# Designing a minibinder against MPN_089

The site on MPN_089, a bacterial type I restriction enzyme specificity protein, is a mostly helical surface where leucines, isoleucines and aromatic rings lie among glutamates and lysines. A binder has to cover the greasy side chains without cutting charged ones off from water or a partner. Ours is a three-helix protein of 69 residues.

The target sequence, possibly a single domain of the protein: MHTFIKNLLNEQSVEWKTLGEVAELKRGRVMSKEYLADNKGNYPVYSSQTANNGEIGKINTFDFEGEFVTWTTDGANAGTVFYRNGKFSITNVCGLIILNNNNQLNYKFIYHWLCIEAKKYVYSGMGNPKLMSNQMEKVKIPIPPLEIQQKIAQILDAFTAVTAELTAELT

The starting binder: MEKARRALRIIREWERALEDVIEILERFGMERAAEHLKGRLEILGKIAYAIENGDKPRAKELVKILEEL

Backbone model:
Amino acid sequence: MHTFIKNLLNEQSVEWKTLGEVAELKRGRVMSKEYLADNKGNYPVYSSQTANNGEIGKINTFDFEGEFVTWTTDGANAGTVFYRNGKFSITNVCGLIILNNNNQLNYKFIYHWLCIEAKKYVYSGMGNPKLMSNQMEKVKIPIPPLEIQQKIAQILDAFTAVTAELTAELT
Amino acid sequence: MEKARRALRIIREWERALEDVIEILERFGMERAAEHLKGRLEILGKIAYAIENGDKPRAKELVKILEEL
């Protein structure tokens, strides 16, 4: 571990807050397949599927631009979390996380945290699994210093490529 | 032989990196996240062992398991 990070950790305790305290949670709008067909374009639309990075089609407008995290609210894979950066829209079965303060929390750090923690809040009752906004907002979020968040995110982002590296060497 | 040595170097580098992150996570009480990464460390160790014993099919199988985590 980097010496600077160790020293910073020893000097500070970690605050914990709920996701609802640190972010705005939104749902998308209803978009029928007829709407998608009639408005074809270049901007992705994300919904509740996990195939194709969550994309169900592309339209000629975008409801959001920038860095965000989305989650699937319904379906067998409810609670699946994605990192988004670009111009896109989401449907009513996809949620959007907008951090209140990017100087307090890093989107990549939140993404990695929620990849582990969000599914524990999924309600599977009778029928379709769900992770609604009122459940998602209760997920507890650690808030270490921003530099620590960035380092964790950097390492975990780079690790996602390790299987490709190993496969190349084993072939 | 050369590819096996490069694969082992990759594994050892990532074991160290993951150990550093695990220590940070445990320090902040993020025990479930730490346990998830410890699972990845365990798989990396098994891949290294398979490579050291010349068991390429086992190593490839374990890489697929790591991919799914």

Every structure and binding effect described here is computed, and none is measured. Each step edits the binder and compares the result with the best design so far.

1. Q: Binder R6 forms a salt bridge with target E169, D20 hydrogen-bonds to the backbone of target M1, and L66 rests on target F159 and T163. Would R6A+D20S+L66K likely compromise the binder's hold? A: Yes, likely severely, and the starting design stays. The variant cannot be placed on the target with confidence, so its contacts are unknown. Losing a salt bridge or putting a charge beside a phenylalanine could each hurt, but the edits cannot be separated.

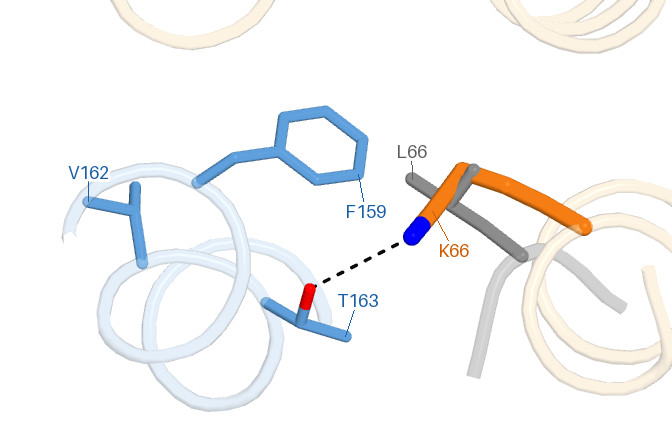
L66K near target F159, V162 and T163, with the old side chain gray, the new one orange and target residues blue. Throughout, dashed lines are the polar contacts of just the one model drawn; the text counts only contacts that most of the models share.

2. Q: V21, in the first helix, touches target I155. If V21F were made, would the binder lose grip? A: Yes, its predicted grip loosens, so V21 stays. The ring reaches target L8, I148, K151 and I152 as well as I155, but the binder moves, and its W14 and L18 lose target A158 and F159, respectively. Phenylalanine may be too bulky for the original seating.

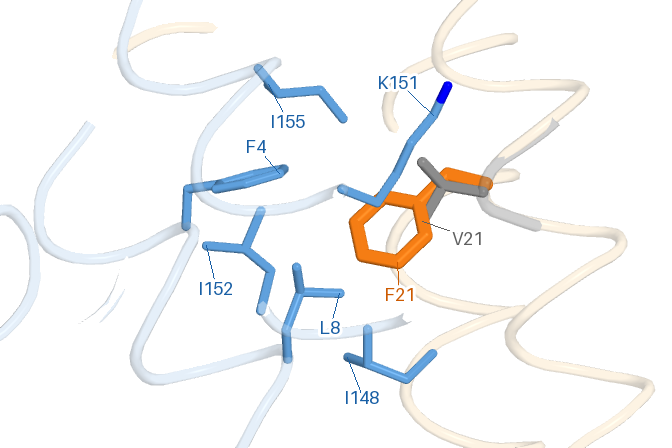
V21F among target L8, I148, K151, I152 and I155, with the old binder laid onto the new pose.

3. Q: R40, in the second helix, lies against target F159. Is it true that R40Q binds about as well as the best design so far? A: False; predicted binding is far weaker, and R40 stays. Glutamine only grazes target M1 and F159, and the binder settles differently. Arginine's long chain and flat, charged tip suit an aromatic ring, so that pairing may help set the binder's position.

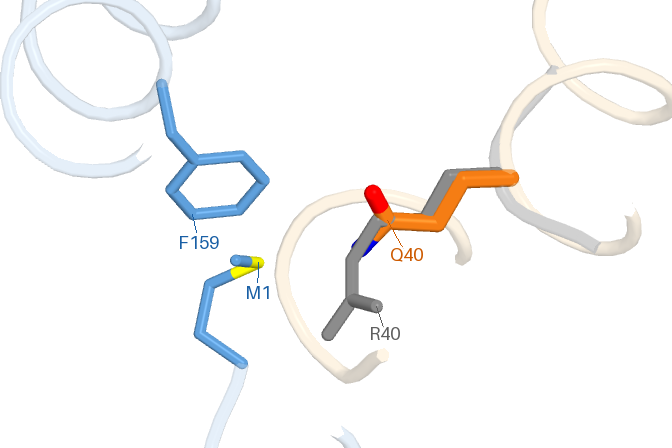
R40Q near target M1 and F159, with the old binder laid onto the new pose.

4. Q: A33, in the second helix, touches target W113, while K60 and E67, in the third, touch target L170 and T163, respectively. Would A33L+K60L+E67A likely weaken the hold? A: Unlikely; the hold would probably tighten, and all three edits carry forward. L33 spans target W113 and I116, L60 meets target T167, L170 and T171, and A67 keeps target T163. More nonpolar contact and less charge beside uncharged residues could explain the gain, though no single edit can claim it.

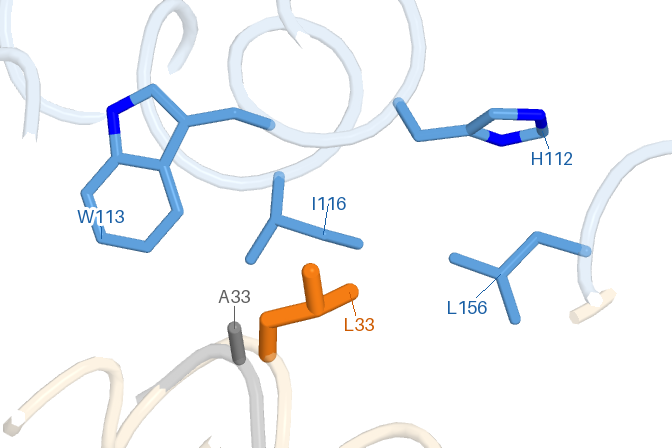
A33L beside target H112, W113, I116 and L156.

5. Q: W14, in the first helix, covers target A158, F159 and V162. Would a W14Y variant lose grip? A: No, its modelled grip tightens, and Y14 joins the best design so far. Tyrosine keeps target F159 and V162, leans on target I155 and hydrogen-bonds to that residue's backbone. Binder A17 also reaches target I155. The smaller ring seems to preserve the nonpolar fit while adding a polar anchor.

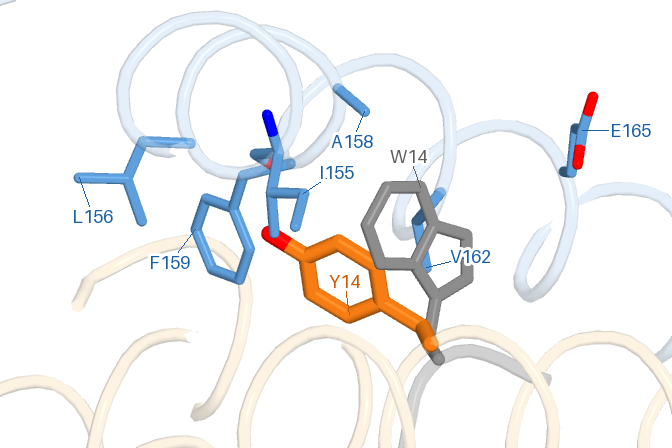
W14Y beside target I155, A158, F159 and V162.

6. Q: L25, in the first helix, only brushes target I152. True or false: L25V and the best design so far bind about equally? A: False; the variant is predicted to bind worse, so L25 stays. Valine actually makes fuller contact with target I152, although binder K56 loses target L170. These contacts do not explain the result well. Valine's poorer fit to helices is one possibility.

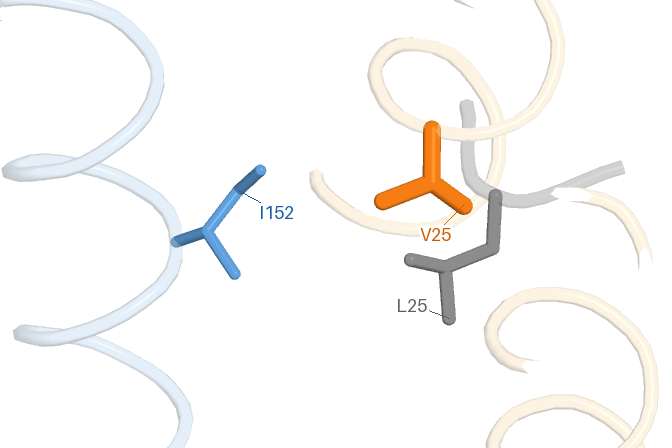
L25V next to target I152.

7. Q: Y14 hydrogen-bonds to the backbone of target I155 and touches target I155, F159 and V162. Would Y14K likely compromise the hold? A: Yes, it likely would, and Y14 remains. Lysine still lies along target F159 and V162 but loses I155, hydrogen bond included. A flexible, charged chain is probably a poor substitute for a ring on this greasy patch.

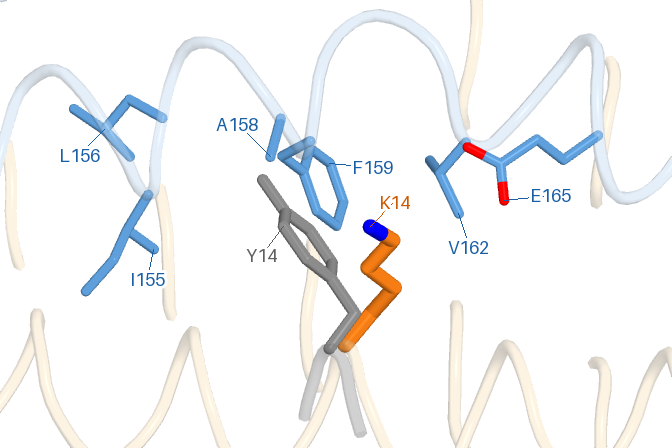
Y14K beside target I155, F159 and V162.

8. Q: R32, early in the second helix, forms a salt bridge with target E117, hydrogen-bonds to the backbone of target I116 and lies against target K120. If R32P were made, would the grip loosen? A: No, the predicted grip stays about the same, and the edit is not adopted. Proline gives up the polar bonds and sits against target W113 and E117. It also removes a positive charge beside target K120, which may offset the loss, and proline is often tolerated near the start of a helix.

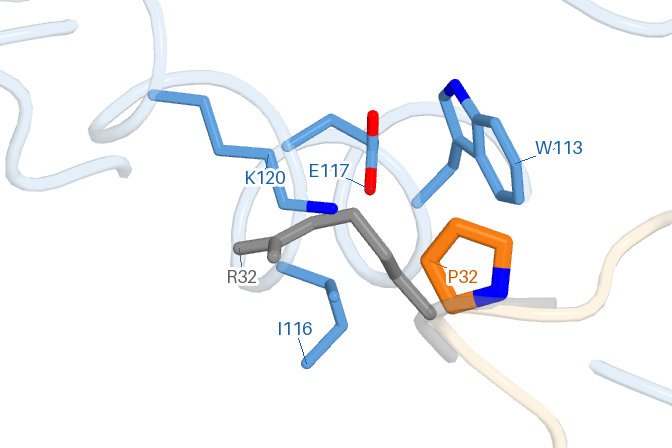
R32P near target W113, I116, E117 and K120.

9. Q: R27, late in the first helix, skims target L9 and N10, and L37, in the second, touches target L156. Does R27K+L37N bind about as well as the best design so far? A: No; it is predicted to bind better, and both edits carry forward. K27 has no lasting contact with the target, and N37 only grazes target L156. Elsewhere, binder Y14, L25 and F28 gain target A158, I152 and P145, respectively. The benefit may be an indirect improvement in fit, and neither edit is tested alone.

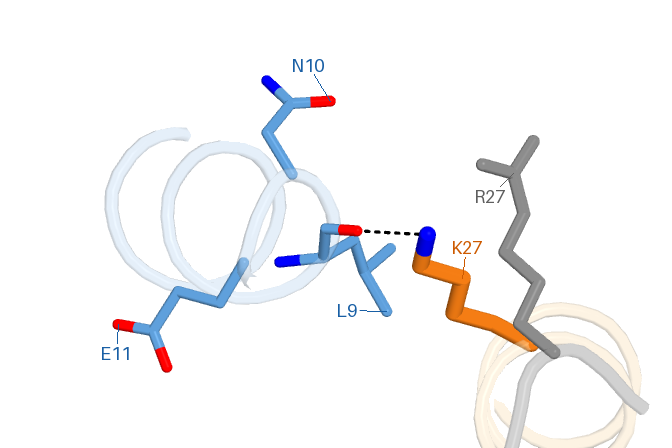
R27K near target L9, N10 and E11.

10. Q: L18 and L44 lightly touch target I155 and L166, respectively, while F28 nestles among target V14, P144, P145 and I148. Would L18F+F28M+L44N likely weaken the hold? A: Yes, likely by a lot, and none is kept. F18 reaches target I155 and F159, M28 trades target P145 and I148 for L9, and N44 loses touch with the target. Binder Y14 also loses its hydrogen bond to target I155. Crowding by F18 or the missing ring at 28 could be responsible, but the blame cannot be assigned.

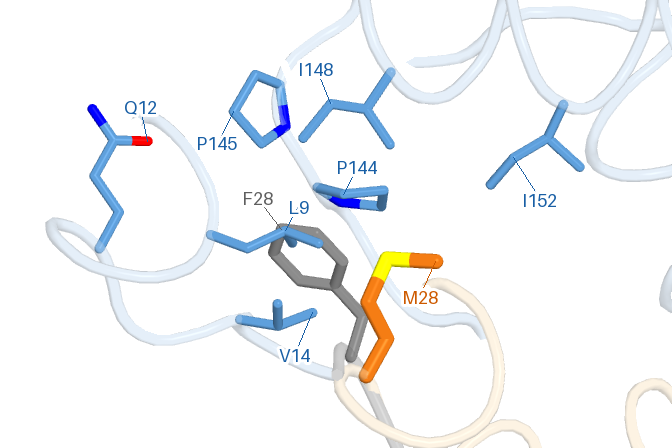
F28M among target L9, V14, P144, P145 and I148.

11. Q: R6 pairs with target E169, L33 touches target W113, I116 and L156, and L60 meets target T167 and T171. Would an R6K+L33G+L60Y variant lose grip? A: Yes, its computed grip loosens, and the edits are dropped. K6 keeps the salt bridge and Y60 lies on target L170 and T171, but G33 hardly reaches target W113 and I116. Glycine is a plausible culprit, since it removes a greasy side chain and tends to destabilize helices, but it is not isolated here.

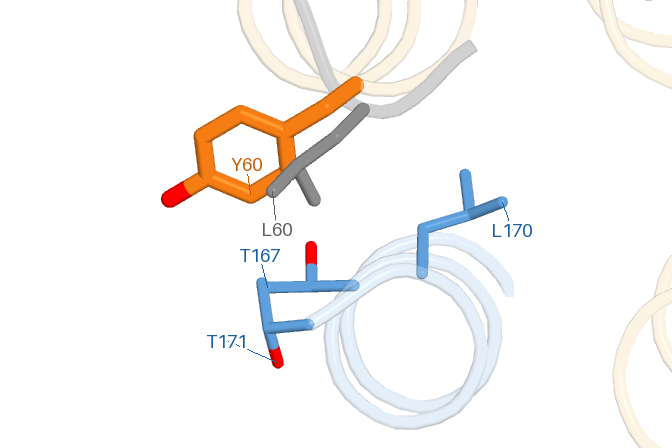
L60Y near target T167, L170 and T171.

12. Q: R32 contacts target I116, E117 and K120, and L66, in the third helix, rests on target F159 and T163. True or false: R32I+L66E leaves binding about unchanged? A: False; predicted binding is worse, and both edits are dropped. I32 touches target W113, I116 and K120, while E66 hydrogen-bonds to target T163 and stays against F159. Binder Y14 swaps its bond to target I155 for bonds to A158 and E165. Since step 8 tolerates losing R32, suspicion leans toward the charge at 66, though I32 may contribute.

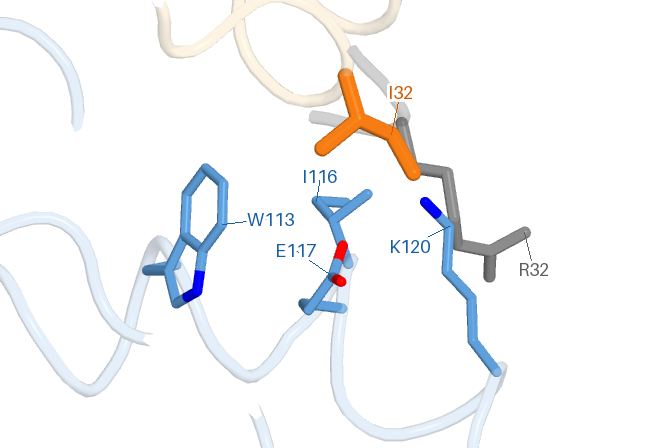
R32I near target W113, I116, E117 and K120.

13. Q: L60 lies against target T167 and T171. Would L60N likely compromise the hold? A: Unlikely; the hold probably stays about the same, and L60 is retained. Asparagine touches target L170 and hydrogen-bonds to its backbone. This spot at the end of the target chain seems to accept a polar bond in place of nonpolar contact.

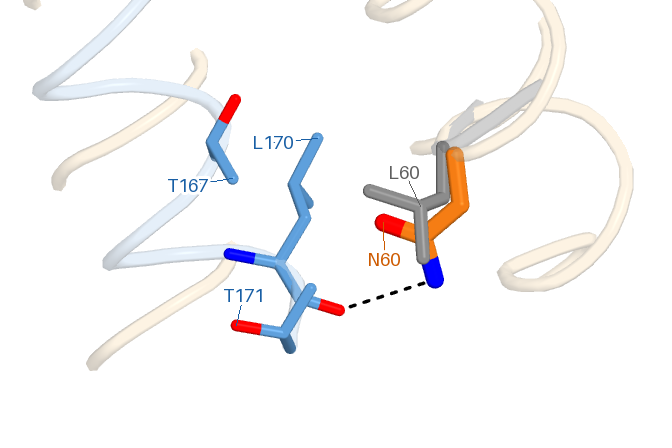
L60N near target T167, L170 and T171.

14. Q: Y14 covers target I155, A158, F159 and V162 and bonds to the I155 backbone, while N37 grazes target L156. If Y14R+N37A were made, would the binder lose grip? A: Yes, the predicted grip loosens, so neither is kept. R14 gains a salt bridge with target E165 but loses I155 and A158, and A37 falls out of contact. The result echoes Y14K and suggests that a salt bridge cannot replace the ring, although N37A may share the cost.

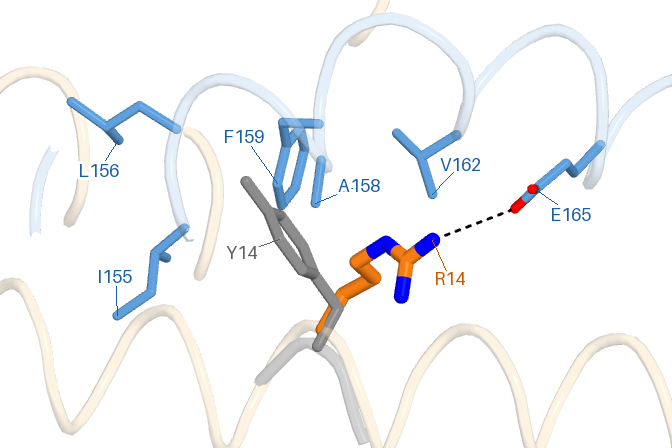
Y14R beside target I155, A158, F159, V162 and E165.

15. Q: In the first helix, I11 touches target L166 and E23 has no persistent partner on the target. Is it true that I11V+E23D binds about as well as the best design so far? A: True, about equally in the prediction, and the edits are not adopted. V11 still reaches target L166, and D23 stays out of contact. Both edits shorten a side chain while keeping its chemistry, which is probably why little changes.

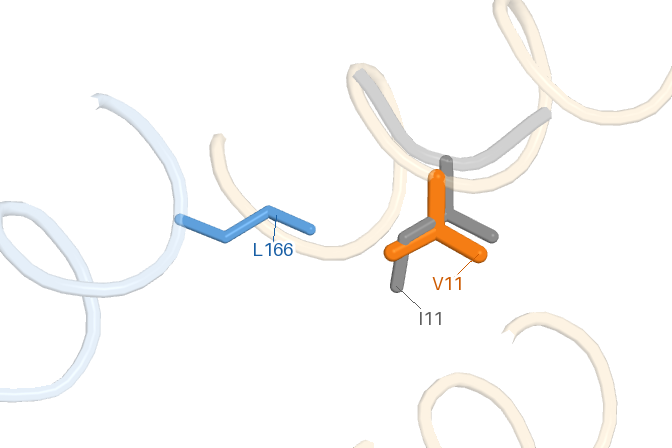
I11V next to target L166.

16. Q: M30, in the loop after the first helix, tucks among target F109, W113, P142, P144 and I152, and N37 skims target L156. Would M30F+N37G likely weaken the hold? A: Yes, it likely would, and both edits are dropped. F30 adds target V14 and W16 but loses I152, G37 is out of contact, and binder L33 loses target W113. A rigid ring may fit this pocket less well than flexible methionine, or glycine may unsettle the second helix.

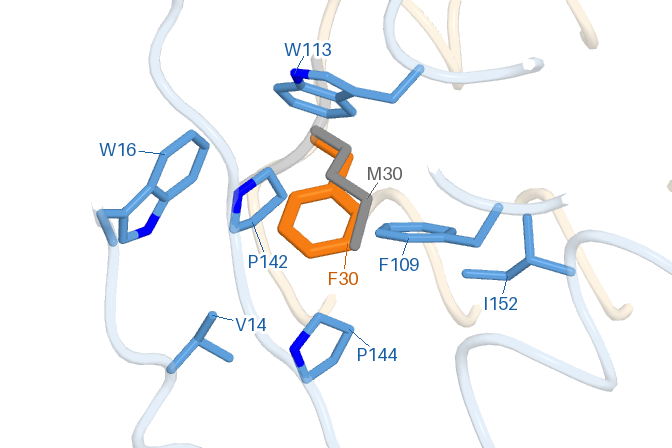
M30F among target V14, W16, F109, W113, P142, P144 and I152.

17. Q: D20, in the first helix, no longer has a regular contact with the target. Would a D20G variant lose grip? A: No, its expected grip stays about the same, and D20 is retained. Glycine makes no lasting contact either, so the starting design's bond to target M1 appears unnecessary in this version.

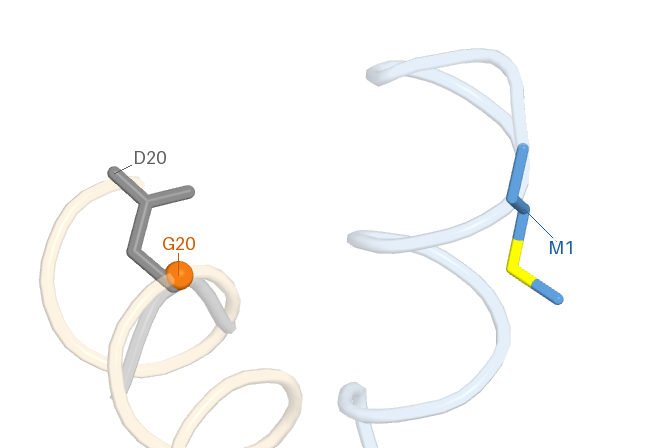
D20G near target M1.

The best design overall comes from step 9 and carries W14Y+R27K+A33L+L37N+K60L+E67A. It is predicted to bind far better than the start, with a confidently modelled interface.

Its sequence: MEKARRALRIIREYERALEDVIEILEKFGMERLAEHNKGRLEILGKIAYAIENGDKPRALELVKILAEL

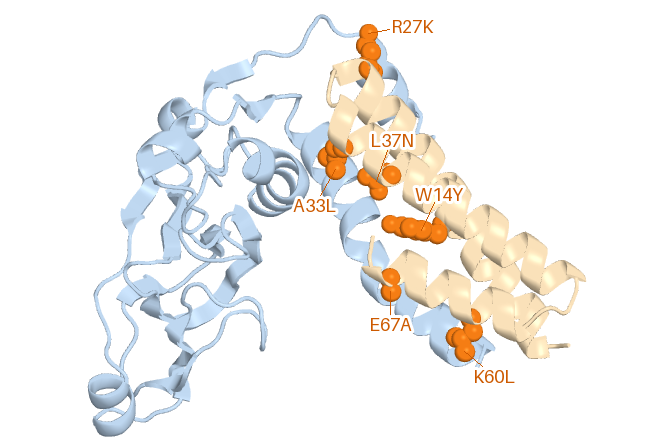
The whole final complex, with the target pale blue, the binder pale orange and side chains that differ from the start as orange spheres.

What does this target want from a binder? The predictions favor nonpolar cover along the target helix from I148 to L170, with a few well-placed polar bonds. The clearest preferences, each tested alone, are binder Y14 for its ring and backbone hydrogen bond at target I155, R40 against target F159, a compact V21, and leucine over valine at 25.

Evidence from combined edits supports binder F28 and M30 around target P144, L33 on target W113 and I116, and an uncharged L66 beside target F159. Binder I10, I11 and V63 cover target L166, and either arginine or lysine at 6 can pair with target E169. Binder positions 11, 20, 23, 32 and 60 each tolerate at least one substitution.

The predictions disfavor bulk at binder position 21, shortening R40 to glutamine, and a positive charge at 14. Less certainly, they disfavor charge at 66 and glycine at 33 or 37. Extra contacts are no guarantee, since a side chain that touches more of the target can still leave predicted binding weaker.